A phenylalanine in a loop of the target, a YokE-like PH domain-containing protein from Bacillaceae, is the landmark of this binding site. It follows a proline and a leucine, forming a hydrophobic patch around which side chains of a 63-residue minibinder gather. None of these binders has been made or assayed, so all structures and binding effects are predictions.

Target sequence: MRTVEKWRNSLLSPCEHIIDEITATFEVKENFGITYKFGNMIATNKRLILYTKFPLFGLRETTVYHYEEIIRIDVVKSLFSFHNGVSVAVKLVNKGNTKLFLETIKLFSNHAPGIRNFQQSDRDVL

Starting binder: MIRLELKYIDGKLKLVARYEGRVAILPAEQDKDHPNIFRVFKPSGDTFNVMKEGKKVFHIAAN

This is the structural model for those sequences.
């Protein structure tokens, strides 16, 4: 039994299932700097989950991103942007298909009320 | 936040990793085919890779 599969089950809510995932190094840009994280980004029917780990100090981190908070998805640049000023770029991919993953996220974002509001602005997230 | 630095200590390449007052200093070697990729050796004998882009050093998957 794979450790990743057991971990994935422990994080899911009732009626939540995994649609797609990628394993990569992610560039996370925040207000005060840029951080690089290695791990899994998992798209579920409810949310995005970024699970990252570092091979020293026992470091593991889970971050949740909500589809309705995404204001931009750039499939060509492999980039997500959020209301709070955070952006995440998919860098060195180890497993999965980044284009298909981002297209899946784009579809789920289209059903979020916040994403519909962004479609009415000067900038199209879809 | 973890901070990573590649530096020479006593003529030997090391990765210096810092997290909340804790420090790890580990042997590292440059990959001969990818000069911006460095292999880091844990005391257990396990390895992991980091990449250097300018002043930034970050964890990446093994080849």
């Amino acid at each position: 039994m794979r450790t990743v599969e057991k971990w994935r089950n422990s994080l899911l809510s009732p009626c939540e299932h995994i649609i797609d995932e990628i394993t990569a190094t992610f560039e996370v840009k925040e207000n005060f700097g840029i951080t690089y994280k290695f791990g899994n980004m998992i798209a579920t029917n409810k949310r995005l989950i970024l699970y990252t780990k570092f091979p020293l100090f026992g470091l593991r981190e889970t971050t949740v991103y909500h589809y309705e908070e995404i204001i931009r998805i750039d499939v060509v640049k492999s980039l997500f942007s959020f209301h709070n000023g955070v952006s995440v770029a998919v860098k060195l991919v180890n497993k999965g298909n980044t284009k298909l993953f981002l297209e899946t996220i784009k579809l789920f974002s289209n059903h979020a009320p916040g994403i519909r509001n962004f479609q009415q602005s000067d900038r199209d997230v879809l | 936040m973890i901070r990573l630095e590649l530096k020479y200590i006593d003529g030997k390449l090391k990765l210096v990793a810092r997290y909340e007052g804790r420090v790890a200093i580990l042997p590292a070697e440059q990959d001969k085919d990818h000069p911006n990729i460095f292999r880091v050796f844990k005391p257990s004998g396990d390895t992991f890779n980091v990449m250097k882009e300018g002043k930034k050093v970050f964890h990446i998957a093994a080849n």

That phenylalanine, target F57, meets binder I2, A17, Y19, R22 and A24, while binder L26, K42 and F48 cover the neighbouring P55 and L56. The binder's sixth strand lies against target strand residues, including T25, Y36, F38, L92 and N94. Each step mutates the best design so far and is compared with it, and only improvements are carried forward.

## Step 1: Positions 24 and 48

A24→G/F48→S is predicted to be harmful. Binder A24 originally rests on target F57, and F48 covers target P55 and L56. The variant cannot be placed reliably on the target, so its contacts are unknown. Both mutations remove nonpolar surface, a plausible cost beside such a hydrophobic loop.

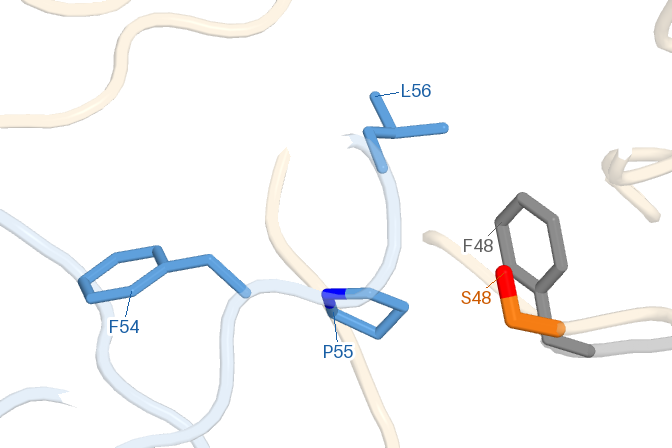
Binder F48→S beside target F54, P55 and L56, with the old side chain gray, the new one orange and target residues blue. These views use one predicted model apiece and draw its polar contacts as dashes; a bond that most other predictions lack is treated as absent in the text.

## Step 2: Positions 22 and 61

With R22→Y/A61→T, predicted binding is reduced. Beforehand, binder R22 lies against target F57, and A61 against target F38 and N94. No dependable model of the new complex emerges, leaving it unclear whether the aromatic ring or the branched threonine is responsible.

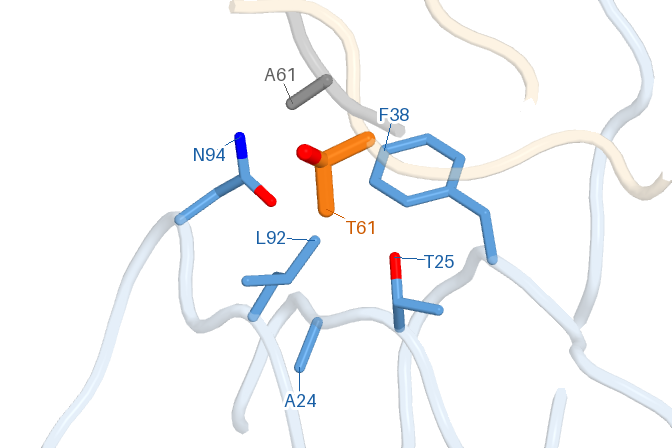
Binder A61→T near target T25, F38, L92 and N94.

## Step 3: Positions 22 and 24

R22→K/A24→T is predicted to be harmless. Both binder positions keep their contact with target F57. Lysine preserves arginine's charge and long hydrocarbon stem, and threonine is still fairly small, which may explain the tolerance.

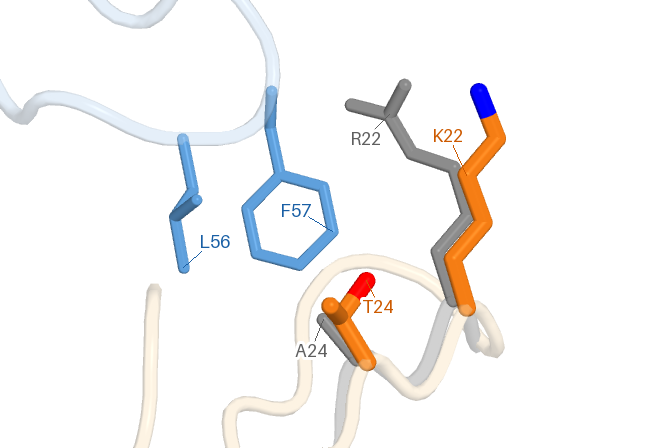
Binder R22→K/A24→T with target L56 and F57.

## Step 4: Positions 26 and 58

L26→Y/F58→Y reduces predicted binding. Binder L26 starts on target L56, and F58 on target T25 and Y36, but how the variant docks is uncertain. Tyrosine might crowd position 26, or its hydroxyl might lack a partner at 58.

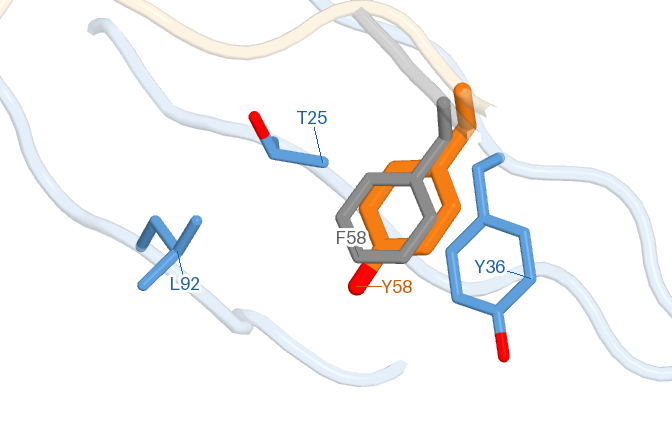
Binder F58→Y among target T25, Y36 and L92.

## Step 5: Positions 19 and 60

The pair Y19→G/I60→L is predicted to be harmful. Binder Y19 spans target F57 and L59, while I60 touches target L92; the variant has no trustworthy bound arrangement. Glycine removes a whole ring and tends to destabilize strands, making it the likelier cause, though leucine is not cleared.

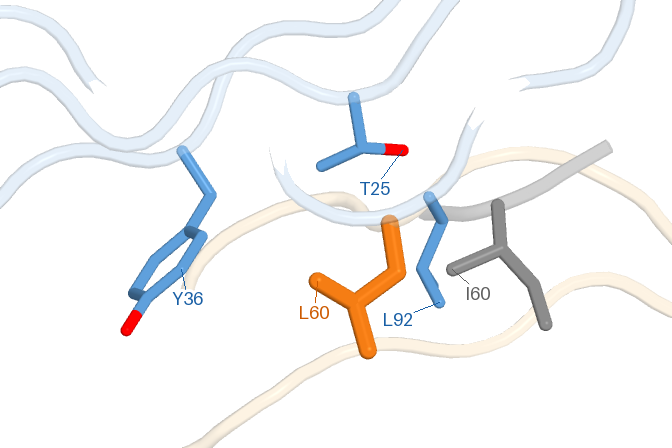
Binder I60→L near target T25, Y36 and L92.

## Step 6: Positions 2 and 48

After I2→V/F48→I, predicted binding is reduced. Binder I2 reaches target F54, F57 and L59, and F48 covers target P55 and L56, but the new contacts cannot be resolved. Aromatic rings stack well against proline, and isoleucine may be a poor substitute for that flat face.

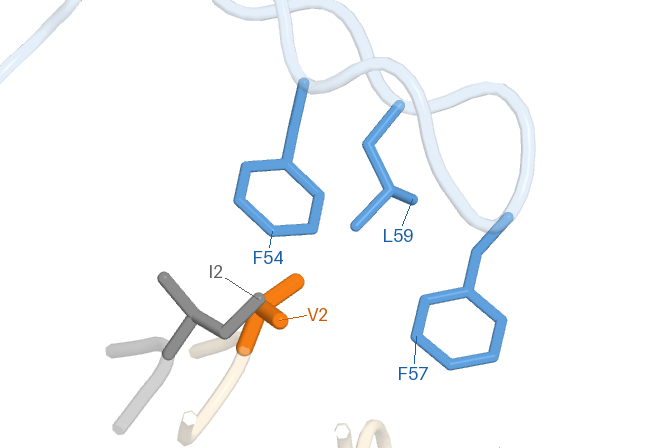
Binder I2→V beside target F54, F57 and L59.

## Step 7: Positions 18 and 48

R18→P/F48→L is predicted to be harmful. Binder R18 only grazes target F57, but proline there could disrupt the second strand's backbone hydrogen bonds. Leucine meanwhile takes away the ring over target P55 and L56. With the variant's placement uncertain, either explanation could hold.

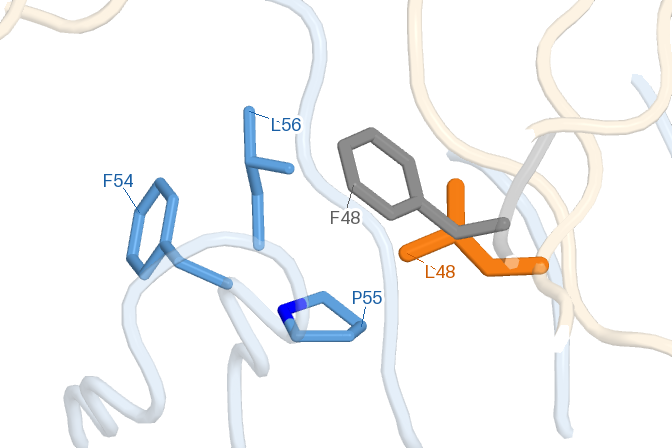
Binder F48→L next to target F54, P55 and L56.

## Step 8: Positions 2 and 26

I2→V/L26→A leaves predicted binding unchanged. Binder V2 keeps target F54 and F57 but loses L59, and A26 still reaches target L56. Binder K42 loses its hydrogen bond to the target P55 backbone. Perhaps in compensation, binder M1 meets target T35, A24 meets target L56, and E53 forms a salt bridge with target K91. Valine's tolerance here points to F48→I as the problem in step 6.

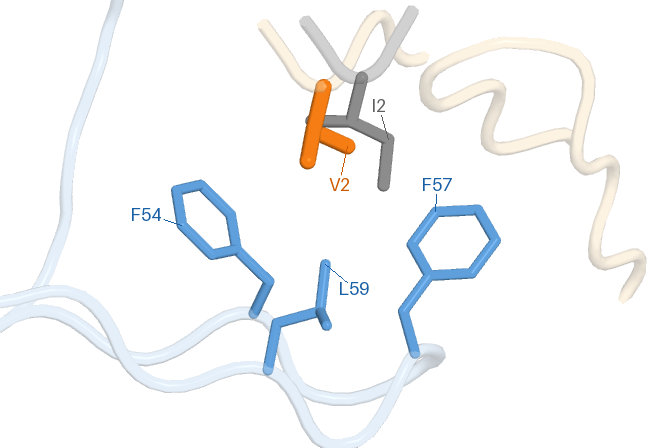
Binder I2→V with target F54, F57 and L59.

## Step 9: Positions 26 and 61

L26→Y/A61→N is predicted to be harmful. The original binder residues touch target L56 and target F38 and N94, respectively; their replacements cannot be located with confidence. Tyrosine at 26 has now appeared in two unfavorable pairs, suggesting excess bulk, although neither isolates it.

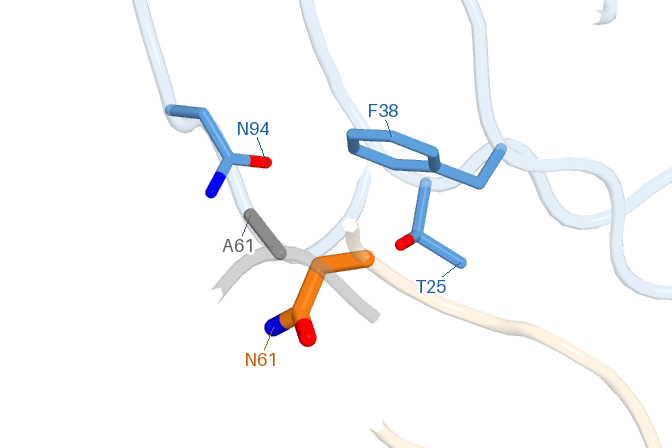
Binder A61→N near target T25, F38 and N94.

## Step 10: Positions 42 and 51

With K42→F/M51→W, predicted binding is unchanged. Binder F42 trades lysine's hydrogen bond to target P55 for packing against it and retains L56, while W51 replaces methionine on target L92. Binder A24 gains target L56, and I2 loses target F57. These exchanges appear to balance, and the starting binder remains the best design so far.

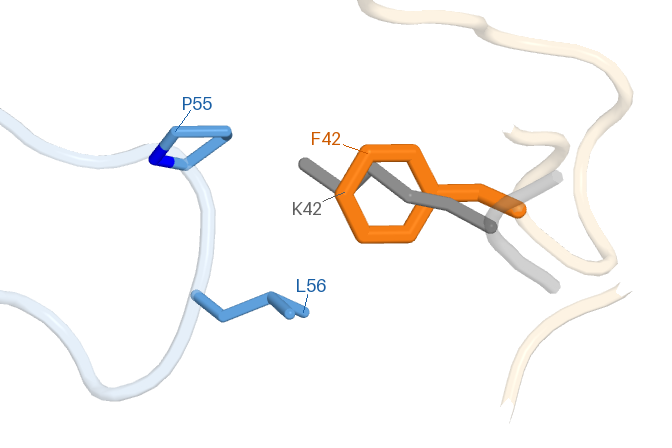
Binder K42→F beside target P55 and L56.

## Step 11: Positions 56 and 62

K56→H/A62→I greatly improves predicted binding and gives the new best design so far. Binder H56 lies on target Y36 as lysine did, possibly benefiting from ring-to-ring contact. I62 brushes target N94, where alanine had no stable contact. Binder E53 gains a salt bridge to target K91, and A61 swaps packing on target N94 for a backbone hydrogen bond. Isoleucine favors strands and may help seat the sixth one, but the credit belongs to the pair.

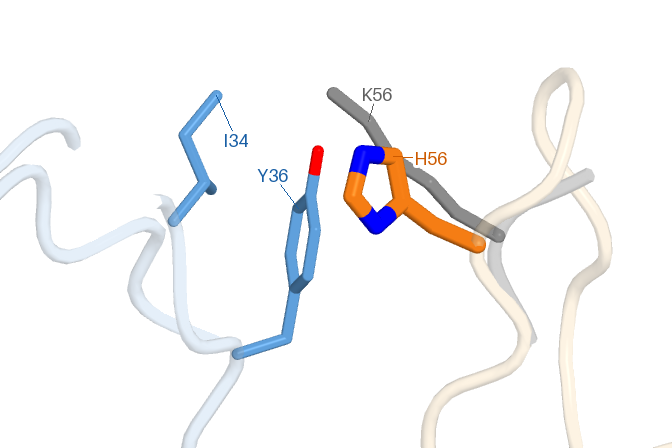
Binder K56→H with target I34 and Y36.

## Step 12: Positions 19 and 22

Y19→R/R22→V is predicted to be harmful. Both new binder residues still touch target F57, but position 19 loses target L59. Together with step 5, this suggests that tyrosine is useful because its broad ring covers both hydrophobic residues, though valine may share the blame.

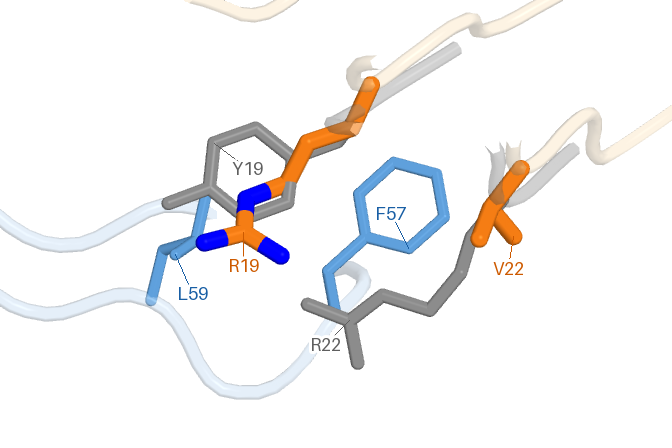
Binder Y19→R/R22→V beside target F57 and L59.

## Step 13: Positions 18 and 24

R18→E/A24→Y reduces predicted binding. Binder position 18 stays at the fringe of target F57, while Y24 keeps F57 and adds target L56. The contacts alone do not explain the loss; a large ring may fit awkwardly where alanine or threonine suffices.

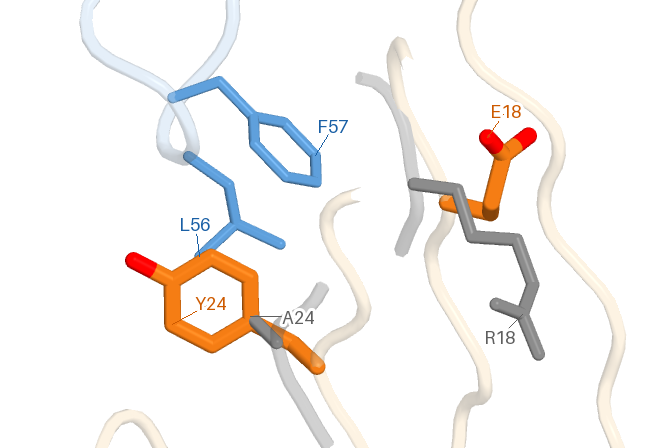
Binder R18→E/A24→Y near target L56 and F57.

## Step 14: Positions 24 and 26

The combination A24→S/L26→Q is predicted to be harmless. Binder S24 and Q26 preserve the contacts with target F57 and L56, respectively. Binder K42 adds packing on target P55, and F58 on target K91, without net benefit. Both mutated positions seem to accept some polarity.

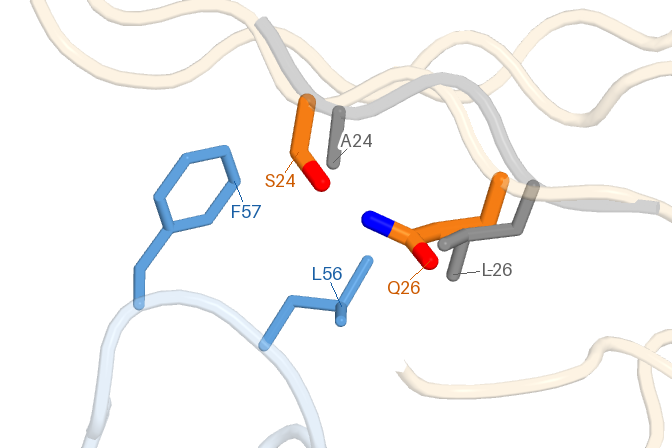
Binder A24→S/L26→Q with target L56 and F57.

## Step 15: Positions 1 and 2

M1→S/I2→P is predicted to be helpful, and both mutations are kept. Binder M1 only skims target T35, whereas S1 lightly touches T35, Y36 and K37. P2 retains isoleucine's contacts with target F54, F57 and L59. With so little change in contacts, one possible explanation is that proline stiffens this terminal loop while remaining nonpolar.

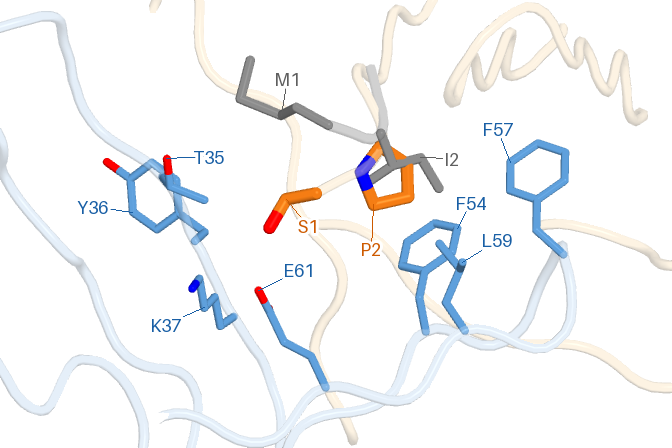
Binder M1→S/I2→P among target T35, Y36, K37, F54, F57 and L59.

## Step 16: Positions 18 and 22

Following R18→E/R22→Q, predicted binding is unchanged. Binder E18 remains marginal to target F57, and Q22 lies against that ring as arginine did. Neither positive charge seems necessary, which makes A24→Y the likelier cause of the loss in step 13.

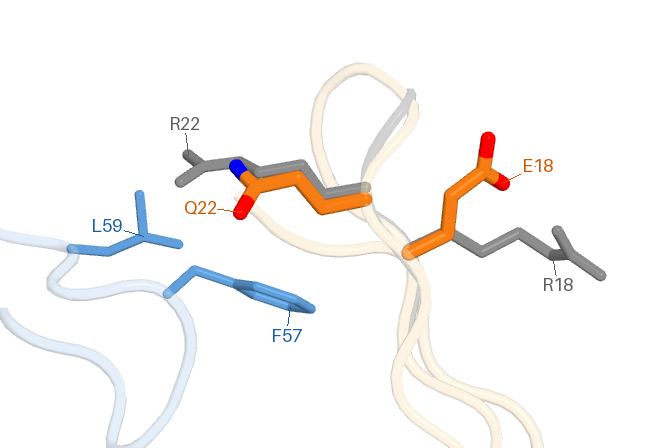
Binder R18→E/R22→Q near target F57 and L59.

## Step 17: Positions 4 and 42

L4→F/K42→I is predicted to be very harmful. Binder L4 sits on target F54, but F4 only grazes target L56. I42 gives up the hydrogen bond to target P55 and the packing on L56, keeping just a faint touch on P55. Target F54 also loses binder H59 and meets S1 instead. Since step 10 tolerates losing the hydrogen bond, disturbed packing around F54 and the loop is the more plausible cause.

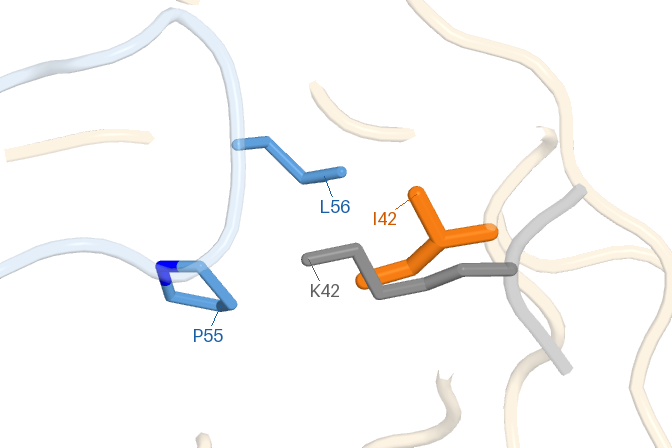
Binder K42→I beside target P55 and L56.

## Step 18: Positions 59 and 61

With H59→V/A61→W, predicted binding is improved, and this becomes the best design so far. Binder V59 keeps histidine's backbone hydrogen bond to target T25 and its packing on F38, F54 and P55. W61 lies against target N94, giving up alanine's F38 contact and backbone bond to N94. Its neighbours take over: binder I60 bonds to N94 through its backbone, and I62 meets target F38 and K53. The strand seems to settle into a better fit, though neither mutation is tested alone.

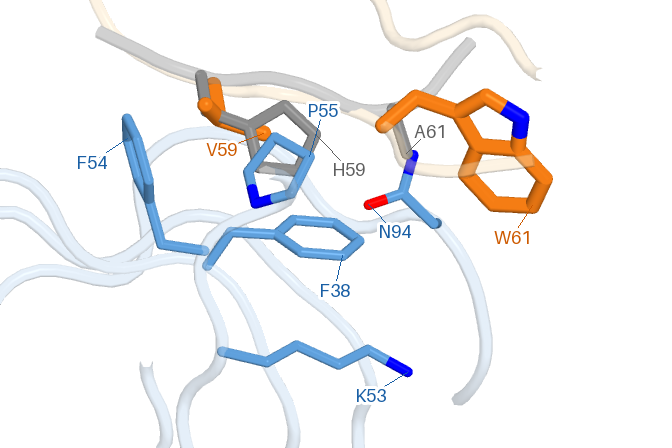
Binder H59→V/A61→W among target F38, K53, F54, P55 and N94.

## Step 19: Positions 2 and 48

P2→Y/F48→W is predicted to be harmful. Binder P2 by now touches target F54 and L59, and Y2 keeps only F54. W48 still covers target P55 and L56, but binder K42 loses its contact with L56. The larger rings may disturb nearby packing, and any stiffening from proline is gone.

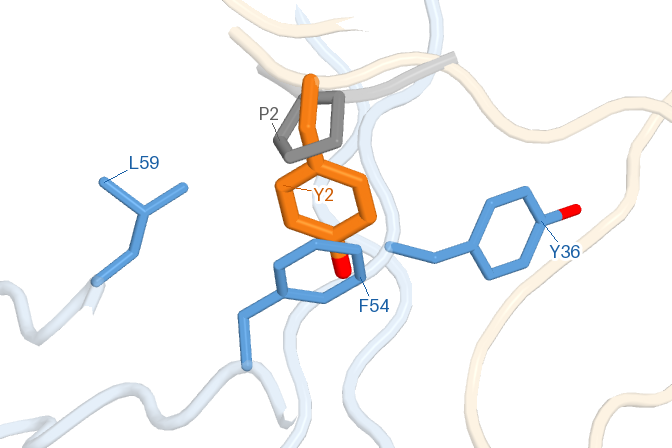
Binder P2→Y near target Y36, F54 and L59.

## What the target wants

The best design overall comes from step 18 and carries M1→S/I2→P/K56→H/H59→V/A61→W/A62→I. Its predicted binding is greatly improved over the start, and its interface is modelled with confidence.

Final binder: SPRLELKYIDGKLKLVARYEGRVAILPAEQDKDHPNIFRVFKPSGDTFNVMKEGKHVFVIWIN

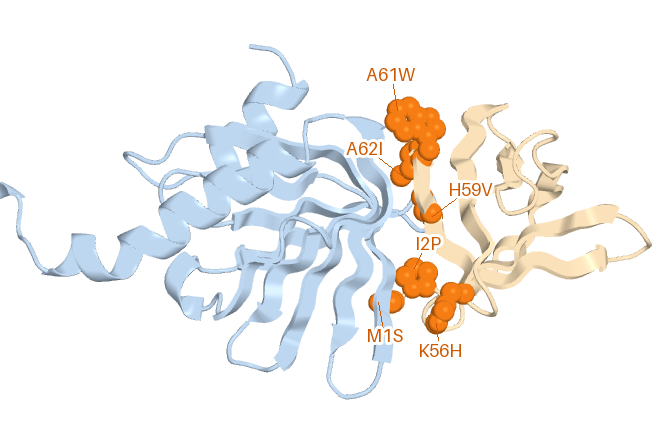
The final complex, with the target pale blue, the binder pale orange and side chains that differ from the start as orange spheres.

The predictions favor a close-fitting, largely nonpolar cover for target F54, P55, L56, F57 and L59. On the binder, that means compact proline at 2, leucine at 4, tyrosine at 19 and phenylalanine at 48. Position 42 accepts lysine or phenylalanine, 22 a long polar side chain, 24 a small one, and 26 leucine, alanine or glutamine.

Along the target's strands, they favor binder rings at 56 and 58 against target Y36, branched hydrophobic residues at 59, 60 and 62, and tryptophan at 61 against target N94. Backbone hydrogen bonds to target T25 and N94 and the salt bridge from binder E53 to target K91 complete this surface.

The predictions argue against replacing binder Y19 or F48, putting large rings at 2, 4, 24 or 26, or introducing proline into the second strand. Because every mutation comes paired with another, these preferences are inferences, firmest where several steps agree.